Interviewer: The target is the bacterial putative septation protein SpoVG: MQITDIKIRRIYQDNRLRALVSLTLDGELAVHDIKVIEGPERLFVAMPSRRDDNGTFRDIVHPITSDMRQRVESQILAAYHAYIDALKSTRDIQPKEEAPAENAPAQEE

The starting binder is a nanobody, numbered sequentially rather than by an antibody scheme: QVQLVESGGGLVQPGGSLRLSCAASGFRESRLVIIMMGWFRQAPGQGLEAVAAIDSSLGNTYYADSVKGRFTISRDNSKNTLYLQMNSLRAEDTAVYYCAAPAVSLGGPGSYYDYWGQGTLVTVSS

This is the structural model for those sequences.
Amino acid sequence: MQITDIKIRRIYQDNRLRALVSLTLDGELAVHDIKVIEGPERLFVAMPSRRDDNGTFRDIVHPITSDMRQRVESQILAAYHAYIDALKSTRDIQPKEEAPAENAPAQEE
Amino acid sequence: QVQLVESGGGLVQPGGSLRLSCAASGFRESRLVIIMMGWFRQAPGQGLEAVAAIDSSLGNTYYADSVKGRFTISRDNSKNTLYLQMNSLRAEDTAVYYCAAPAVSLGGPGSYYDYWGQGTLVTVSS
């Protein structure tokens, strides 16, 4: 079973929940509501879950082999980082291009 | 072979319009998923400036303040083609415009790479 697509559906700021992600398997099955979550020392990936009658959250879809678990996590985190790094590149360039005022004496704000 | 090819550059008068295209090919065959596509530009003697970006998912768009309201980024999902519609062009828009796409490798341990086109020249001059 191969991952064939990864979509970043939403990015959050100022939240332990960092992203919502969708996954496509073998070009035929979509899994929605996968989460990228900031843990104490690293990001991790949480599978879709539902609250049961006891108030406990249970995964409704999850990898059952260690190989599939590793591929799902590593490839989703790579997609998250690619998205975030692309956004940073957009912001990091703009402020530097606006510094034409460095030739002017100190101006009032 | 993974490739981004820009087209549509040229000479245009101030106040004019131009539409750039970027065709992406070879990504699916190389097991790469494009996460985002964007346009960057470099004027003579200047650094590289981000212009606009669009994600591969919901089509969320991002624009530099210098181009908001004048430029529109869009994507044809069926053809993996990125567009930049440039209206109300000004002399300061003169630059080489590059297409870029970060993409994730599905064959490996979660790597991503930035892919770039060769650029297309836009000259805004009387």

Where does it sit?

Designer: Along the target's helix from Ser74 to Thr90, and against the neighbouring strand, Thr4 to Arg9. The binder's Ile35, Met36, Asp55 and Tyr62 surround target Tyr83, while CDR3 lies across the helix and reaches the strand. Every structure and outcome here is computed, and none is measured.

Interviewer: Is a candidate with binder mutations Ser105→Arg and Asp114→Tyr worth pursuing?

Designer: Yes, it is predicted to bind better and becomes the reference, the design to beat. In CDR3, the backbones of Arg105 and Gly107 take over from Leu106 in hydrogen bonding to target Gln75. Tyr114 grazes target Ala86, where aspartate has no lasting contact. Either mutation could be responsible.

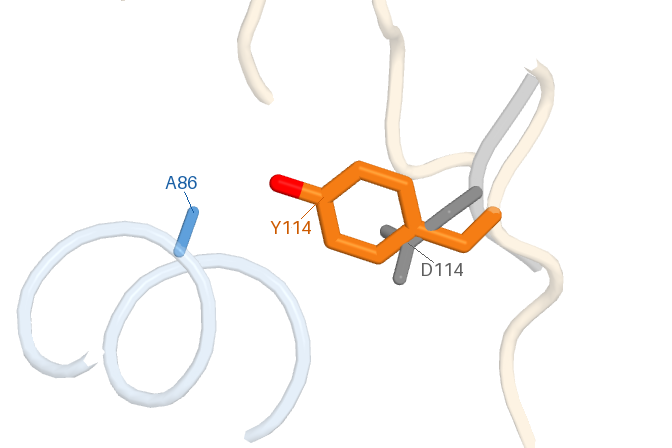
Asp114→Tyr beside target Ala86, with the old side chain gray, the new one orange and the target blue. Here and below, any dashes link polar atoms that lie close in one sampled model; the text follows the consensus of the predictions, so the two can differ.

Interviewer: Up, down or flat: how do Ser57→Thr and Tyr114→Phe affect binding?

Designer: Down, in the prediction. In CDR2, Thr57 keeps serine's hydrogen bond to the target's Ile8 backbone and packs more broadly along the strand. Phe114 leaves target Ala86 as the binder shifts. These contacts don't readily explain the drop.

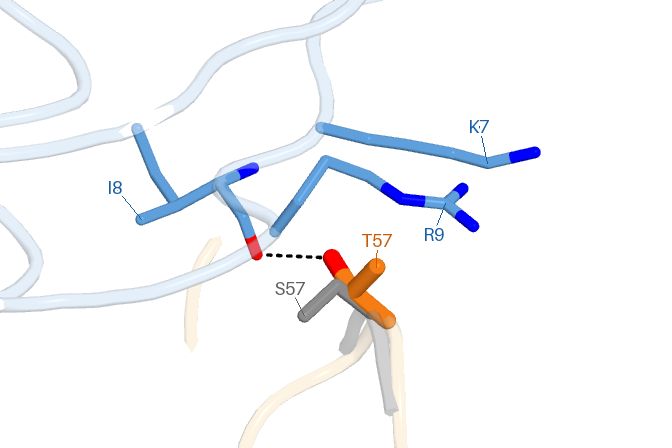
Ser57→Thr with target Lys7, Ile8 and Arg9, the old binder overlaid on the new pose.

Interviewer: Are Ile35→Trp and Asp55→Val enhancing, neutral or detrimental?

Designer: Strongly detrimental to predicted affinity, with no reliable placement of the binder. In the reference, CDR1's Ile35 rests against target Ala79, Ala82 and Tyr83, and CDR2's Asp55 hydrogen bonds to that tyrosine. Tryptophan may be too bulky, and valine's side chain cannot make the bond.

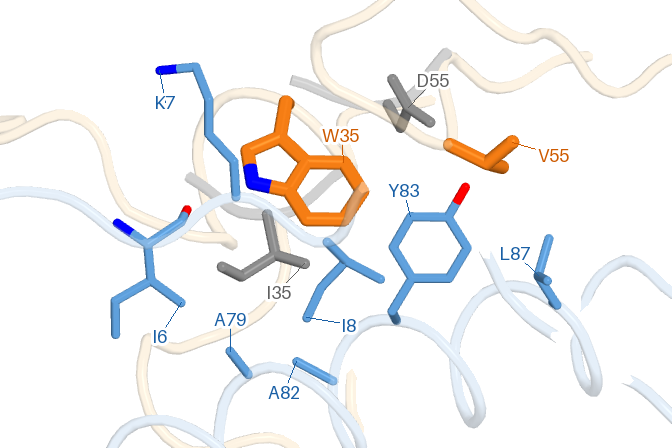
Ile35→Trp and Asp55→Val overlaid on the earlier pose, near target Ala79, Ala82 and Tyr83.

Interviewer: Is Pro109→Ile with Gly110→Gln and Tyr112→Asp worth pursuing?

Designer: No, it is predicted to bind far worse. CDR3's Tyr112 lies against target His81, Ala82 and Asp85, hydrogen bonding to the last. Aspartate gives that up and brings a probably repulsive negative charge near Asp85. Binder positions 109 and 110 lose their light contacts with the helix.

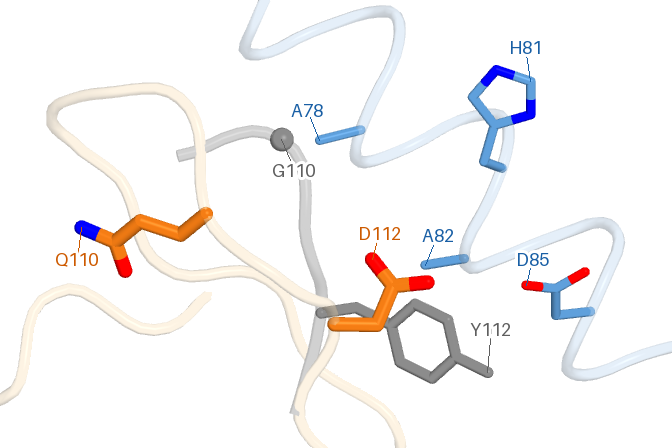
Tyr112→Asp and Gly110→Gln with target Ala78, His81, Ala82 and Asp85.

Interviewer: Which way does binding go with Asp55→Asn and Tyr62→His?

Designer: Far down, as modelled. Asn55 retains the hydrogen bond to target Tyr83, but CDR2's His62 loses its own, though it still touches target Leu87. The binder shifts, and Asn55 replaces Ser57 in bonding to the target's Ile8 backbone. Histidine may lack tyrosine's reach.

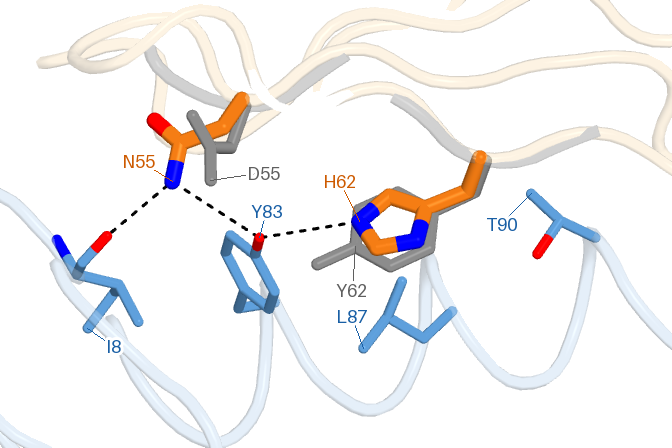
Tyr62→His and Asp55→Asn with target Ile8, Tyr83, Leu87 and Thr90.

Interviewer: How would you classify Ser56→Ala with Pro102→Arg?

Designer: Highly detrimental in the prediction, which settles on no convincing complex. The binder's Ser56 only skims target Lys7, whereas CDR3's Pro102 sits against target Ala82. A long, charged arginine plausibly fits badly on that small nonpolar surface.

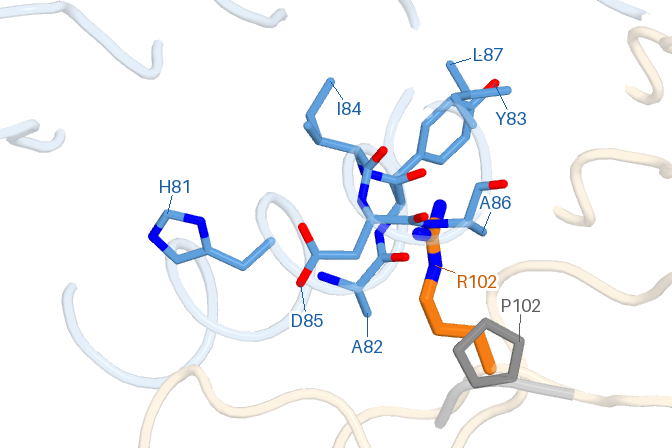
Pro102→Arg overlaid on the earlier pose, beside target His81 through Leu87.

Interviewer: Are Met36→Phe, Tyr62→Trp and Tyr112→Ser worth taking forward?

Designer: No, predicted binding is much weaker. In CDR1, Phe36 keeps methionine's partners. Trp62 trades target Tyr83 and Leu87 for Thr90 and Arg91, and Ser112 merely brushes target Ala82 and the target's tail. Losing both tyrosines' contacts probably loosens the hold on the helix.

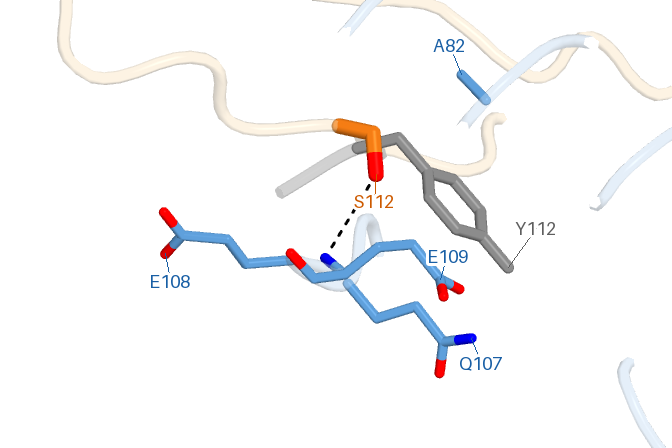
Tyr112→Ser with target Ala82, Gln107, Glu108 and Glu109.

Interviewer: Up, down or flat for Asp55→Trp with Asn60→Leu?

Designer: Sharply down in the prediction, with no dependable pose. In the reference, Asp55 bonds to target Tyr83, and Asn60 lightly touches target Arg9 and Tyr83. Larger, greasier side chains may crowd this polar part of CDR2.

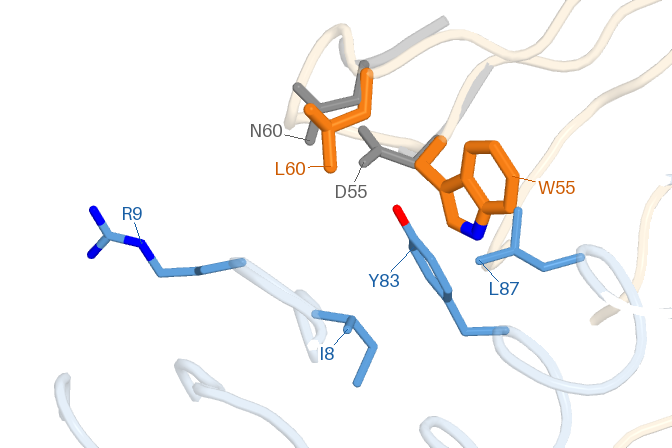
Asp55→Trp and Asn60→Leu overlaid on the earlier pose, near target Ile8, Arg9, Tyr83 and Leu87.

Interviewer: How do you class Asp55→Phe with Ser56→Tyr?

Designer: Detrimental to computed affinity. Phe55 spreads over target Tyr83, Ala86, Leu87 and Thr90, while Tyr56 finds no stable partner. Neither binder position 55 nor Tyr62 now hydrogen bonds to Tyr83, and Met36 slips off it. Extra nonpolar contact apparently does not compensate.

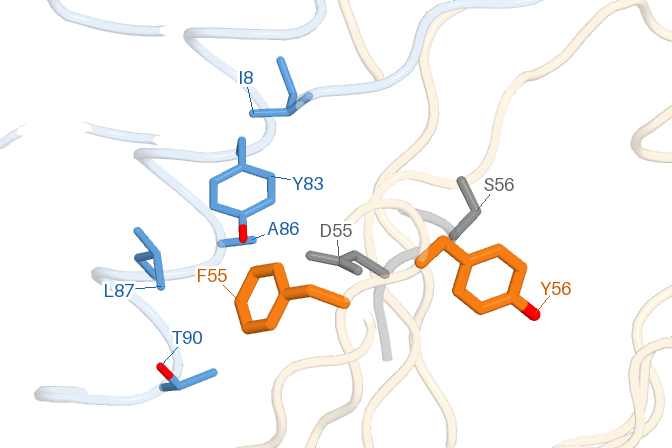
Asp55→Phe and Ser56→Tyr with target Ile8, Tyr83, Ala86, Leu87 and Thr90.

Interviewer: Is Ser57→Glu with Val104→Phe worth pursuing?

Designer: No, it is expected to bind far worse. Glu57 exchanges the bond to target Ile8 for a salt bridge with target Arg9. In CDR3, Val104 covers target Ala78 and Ala79, but Phe104 holds only Ala79, and Arg105 loses its bond to target Gln75. The ring may be too large to sit so close to the helix.

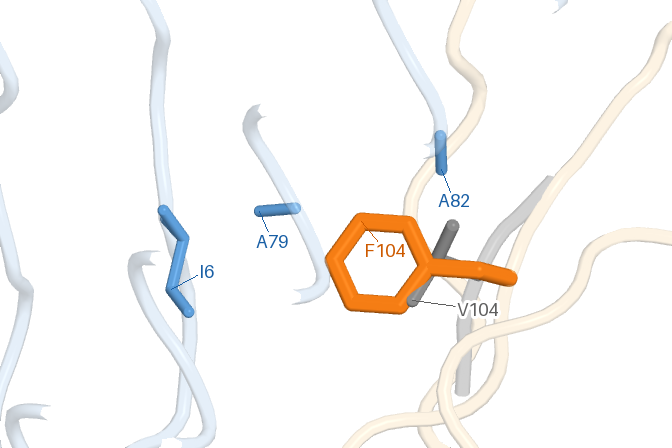
Val104→Phe with target Ile6, Ala79 and Ala82.

Interviewer: Which way do Pro102→Val and Gly107→Val move binding?

Designer: Up, by prediction, so both join Arg105 and Tyr114 in the reference. Val102 keeps proline's contact with target Ala82. Binder positions 105 and 107 lose their backbone bonds to target Gln75, but in the shifted pose Ser56 and Gly110 gain backbone bonds to target Lys7 and Ser74, and Leu106 regains target Ile6. The benefit may come from this reseating.

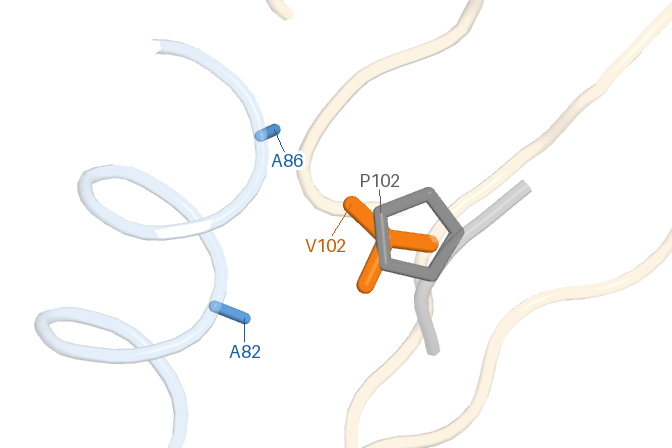
Pro102→Val with target Ala82 and Ala86.

Interviewer: Enhancing, neutral or detrimental: Leu58→Val, Tyr62→Pro and Tyr112→Gly?

Designer: Severely detrimental, as modelled. Val58, like leucine, just grazes target Arg9. Pro62 leaves target Tyr83 and Leu87, Gly112 has no side chain to lay on the helix, and Ile35 loses target Ala79 and Ala82. Removing both rings probably unseats their neighbours too.

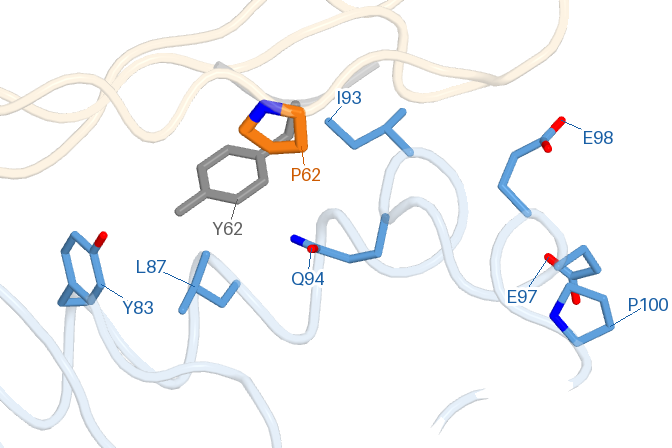
Tyr62→Pro with target Tyr83, Leu87, Ile93 and Gln94.

Interviewer: Is a candidate with Arg31→Trp, Leu106→Gln and Tyr112→Thr worth pursuing?

Designer: No, predicted binding is far worse and its placement is uncertain. In the reference, CDR1's Arg31 hardly reaches target Gln2, but Leu106 nestles against target Ile3, Thr4 and Ile6. Making that leucine polar while removing the ring at 112 probably weakens two separate patches.

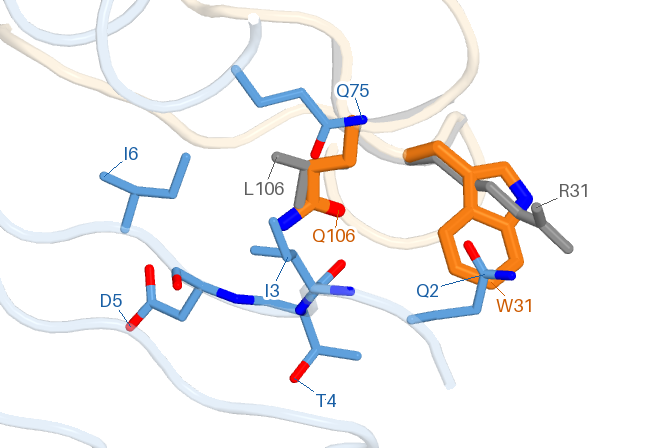
Leu106→Gln and Arg31→Trp overlaid on the earlier pose, near target Gln2 through Ile6 and Gln75.

Interviewer: Up, down or flat for Tyr62→Phe, Val104→Ser and Tyr112→Ser?

Designer: Steeply down, by prediction. Phe62 keeps target Leu87 but lacks the hydroxyl to bond to Tyr83. Ser104 loses target Ala78, and Ser112 swaps broad packing for a hydrogen bond to that alanine's backbone. Small polar residues seem to cover this helix poorly.

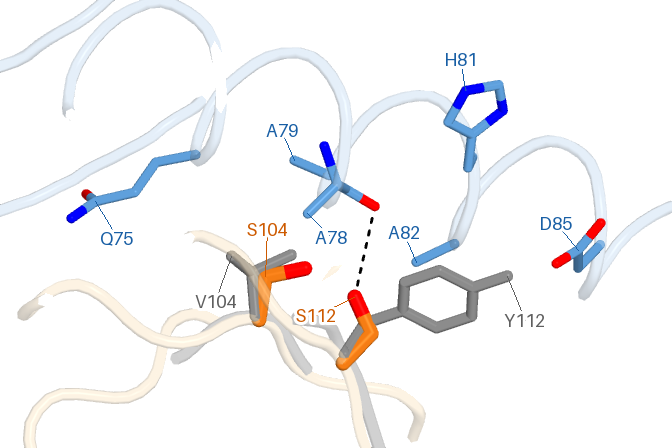
Tyr112→Ser and Val104→Ser with target Ala78, Ala79, His81, Ala82 and Asp85.

Interviewer: How would you classify Tyr62→Arg with Leu106→Arg?

Designer: Detrimental to predicted affinity. Arg62 still touches target Leu87 but loses the Tyr83 bond. Arg106 keeps target Thr4 and gains a backbone bond to target Gln75, yet gives up target Ile3 and Ile6, which probably prefer a nonpolar partner.

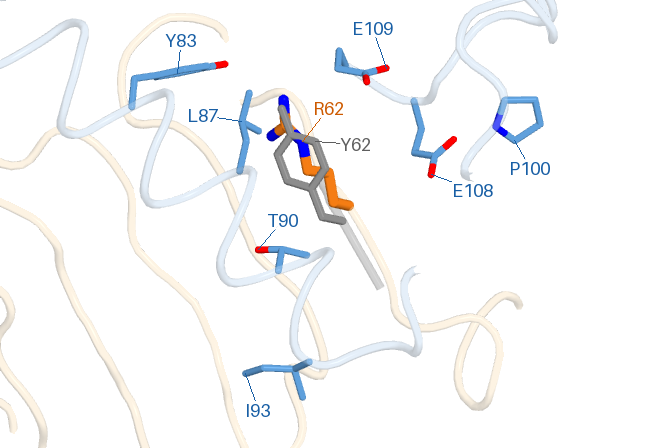
Tyr62→Arg with target Tyr83, Leu87 and Thr90.

Interviewer: Are Ser57→Ala, Gly110→His and Tyr112→Glu worth keeping?

Designer: No, modelled binding is much worse. Ala57 and His110 make packing contacts, but the hydrogen bonds to target Ile8 and Ser74 disappear. Glu112 holds on to target Ala82 while placing its charge near target Asp85, likely the same repulsion that aspartate meets.

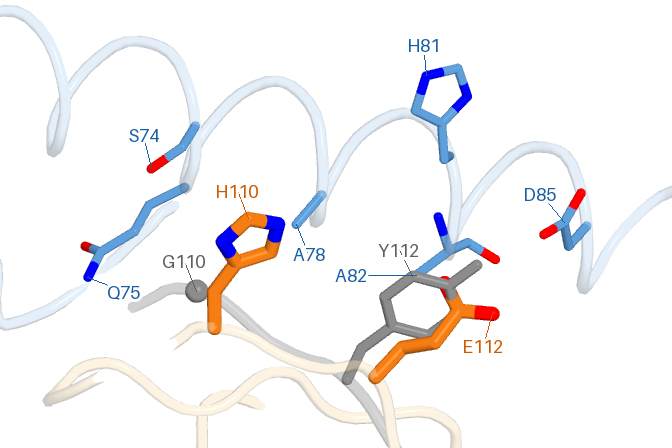
Tyr112→Glu and Gly110→His with target Ser74, Ala78, Ala82 and Asp85.

Interviewer: Where does binding go with Ser57→Tyr, Val102→Leu and Leu106→Asn?

Designer: Far down in the prediction, with no trustworthy pose to inspect. Tyrosine may crowd the strand at target Ile8, leucine may overfill the space at target Ala82, and asparagine seems a poor match for target Ile3 and Ile6. Their effects can't be separated.

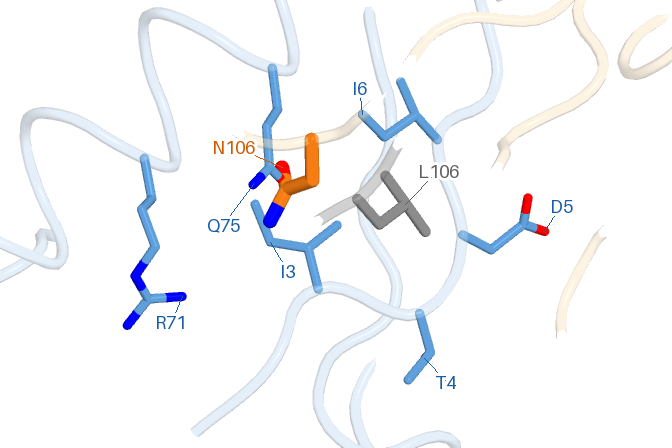
Leu106→Asn overlaid on the earlier pose, near target Ile3, Thr4, Ile6 and Gln75.

Interviewer: Enhancing, neutral or detrimental: Ser57→Gly, Leu58→Glu and Tyr112→Phe?

Designer: Enhancing, as predicted, and all three enter the reference. Glu58 forms a salt bridge with target Arg9, which leucine only skims, while Gly57 gives up serine's bond to target Ile8. Phe112 keeps a ring against target His81, Ala82 and Asp85, and the binder's Tyr114 takes over the hydrogen bond to Asp85. The charge pair is a plausible source of the gain, though it is never tested alone.

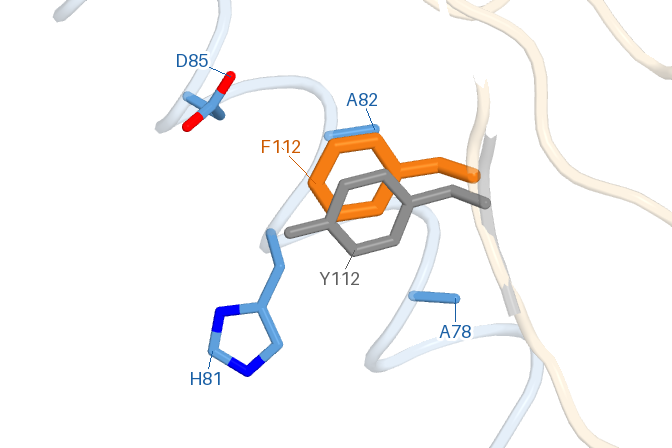
Tyr112→Phe with target Ala78, His81, Ala82 and Asp85.

Interviewer: Is Met36→Phe with Glu58→Gly worth pursuing?

Designer: No, it is predicted to bind worse. Gly58 loses the salt bridge to target Arg9, Phe36 lacks methionine's contact with target Leu87, and Tyr62 no longer bonds to target Tyr83. That fits a useful salt bridge, but the phenylalanine may share the blame.

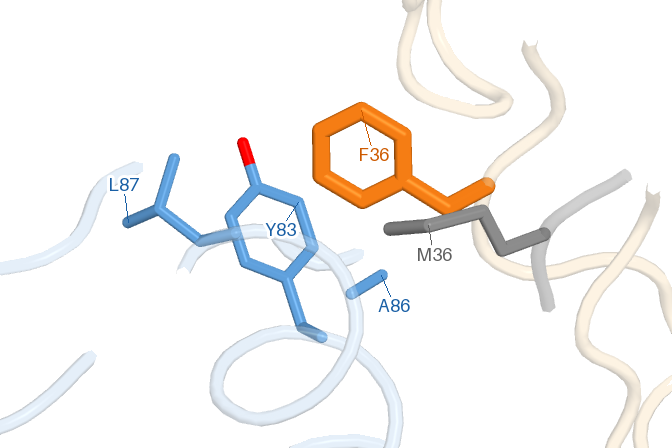
Met36→Phe with target Tyr83, Ala86 and Leu87.

Interviewer: Which design comes out best overall?

Designer: The one carrying Ser57→Gly, Leu58→Glu, Pro102→Val, Ser105→Arg, Gly107→Val, Tyr112→Phe and Asp114→Tyr: QVQLVESGGGLVQPGGSLRLSCAASGFRESRLVIIMMGWFRQAPGQGLEAVAAIDSGEGNTYYADSVKGRFTISRDNSKNTLYLQMNSLRAEDTAVYYCAAVAVRLVGPGSFYYYWGQGTLVTVSS

It is predicted to bind far better than the starting nanobody, with a confidently modelled interface.

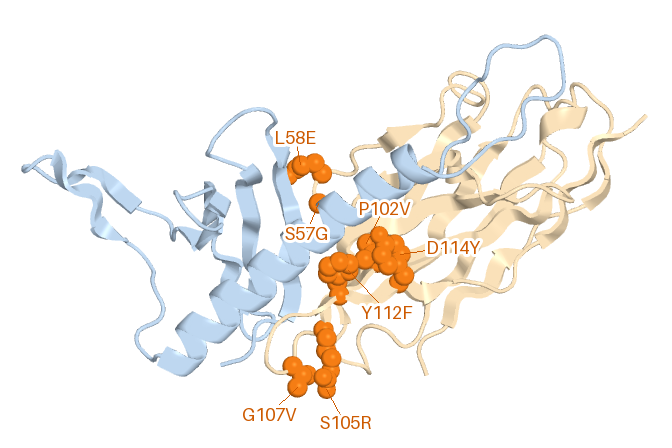
The final complex, with the target pale blue, the binder pale orange and side chains that differ from the start as orange spheres.

Interviewer: So what does this target want from a binder?

Designer: The mutations come in groups, so preferences at single positions are inferences. Around target Tyr83, the predictions favor nonpolar packing from Ile35 and Met36, with hydrogen bonds from Asp55 and Tyr62. Against the helix's alanines they favor compact nonpolar residues, such as Val102 and Val104. They also favor an aromatic ring at binder position 112, whose hydroxyl seems dispensable when Tyr114 bonds to target Asp85.

Along the strand, they favor Leu106 against target Ile3 and Ile6, and an acidic residue at binder position 58 facing target Arg9. CDR3's backbone supplies hydrogen bonds to target Ser74 and Gln75. In the binder, the predictions disfavor small or acidic residues at 112, polar ones at 106, extra bulk at 35, 55, 102 or 104, and replacements for Tyr62 that give up its hydrogen bond to target Tyr83.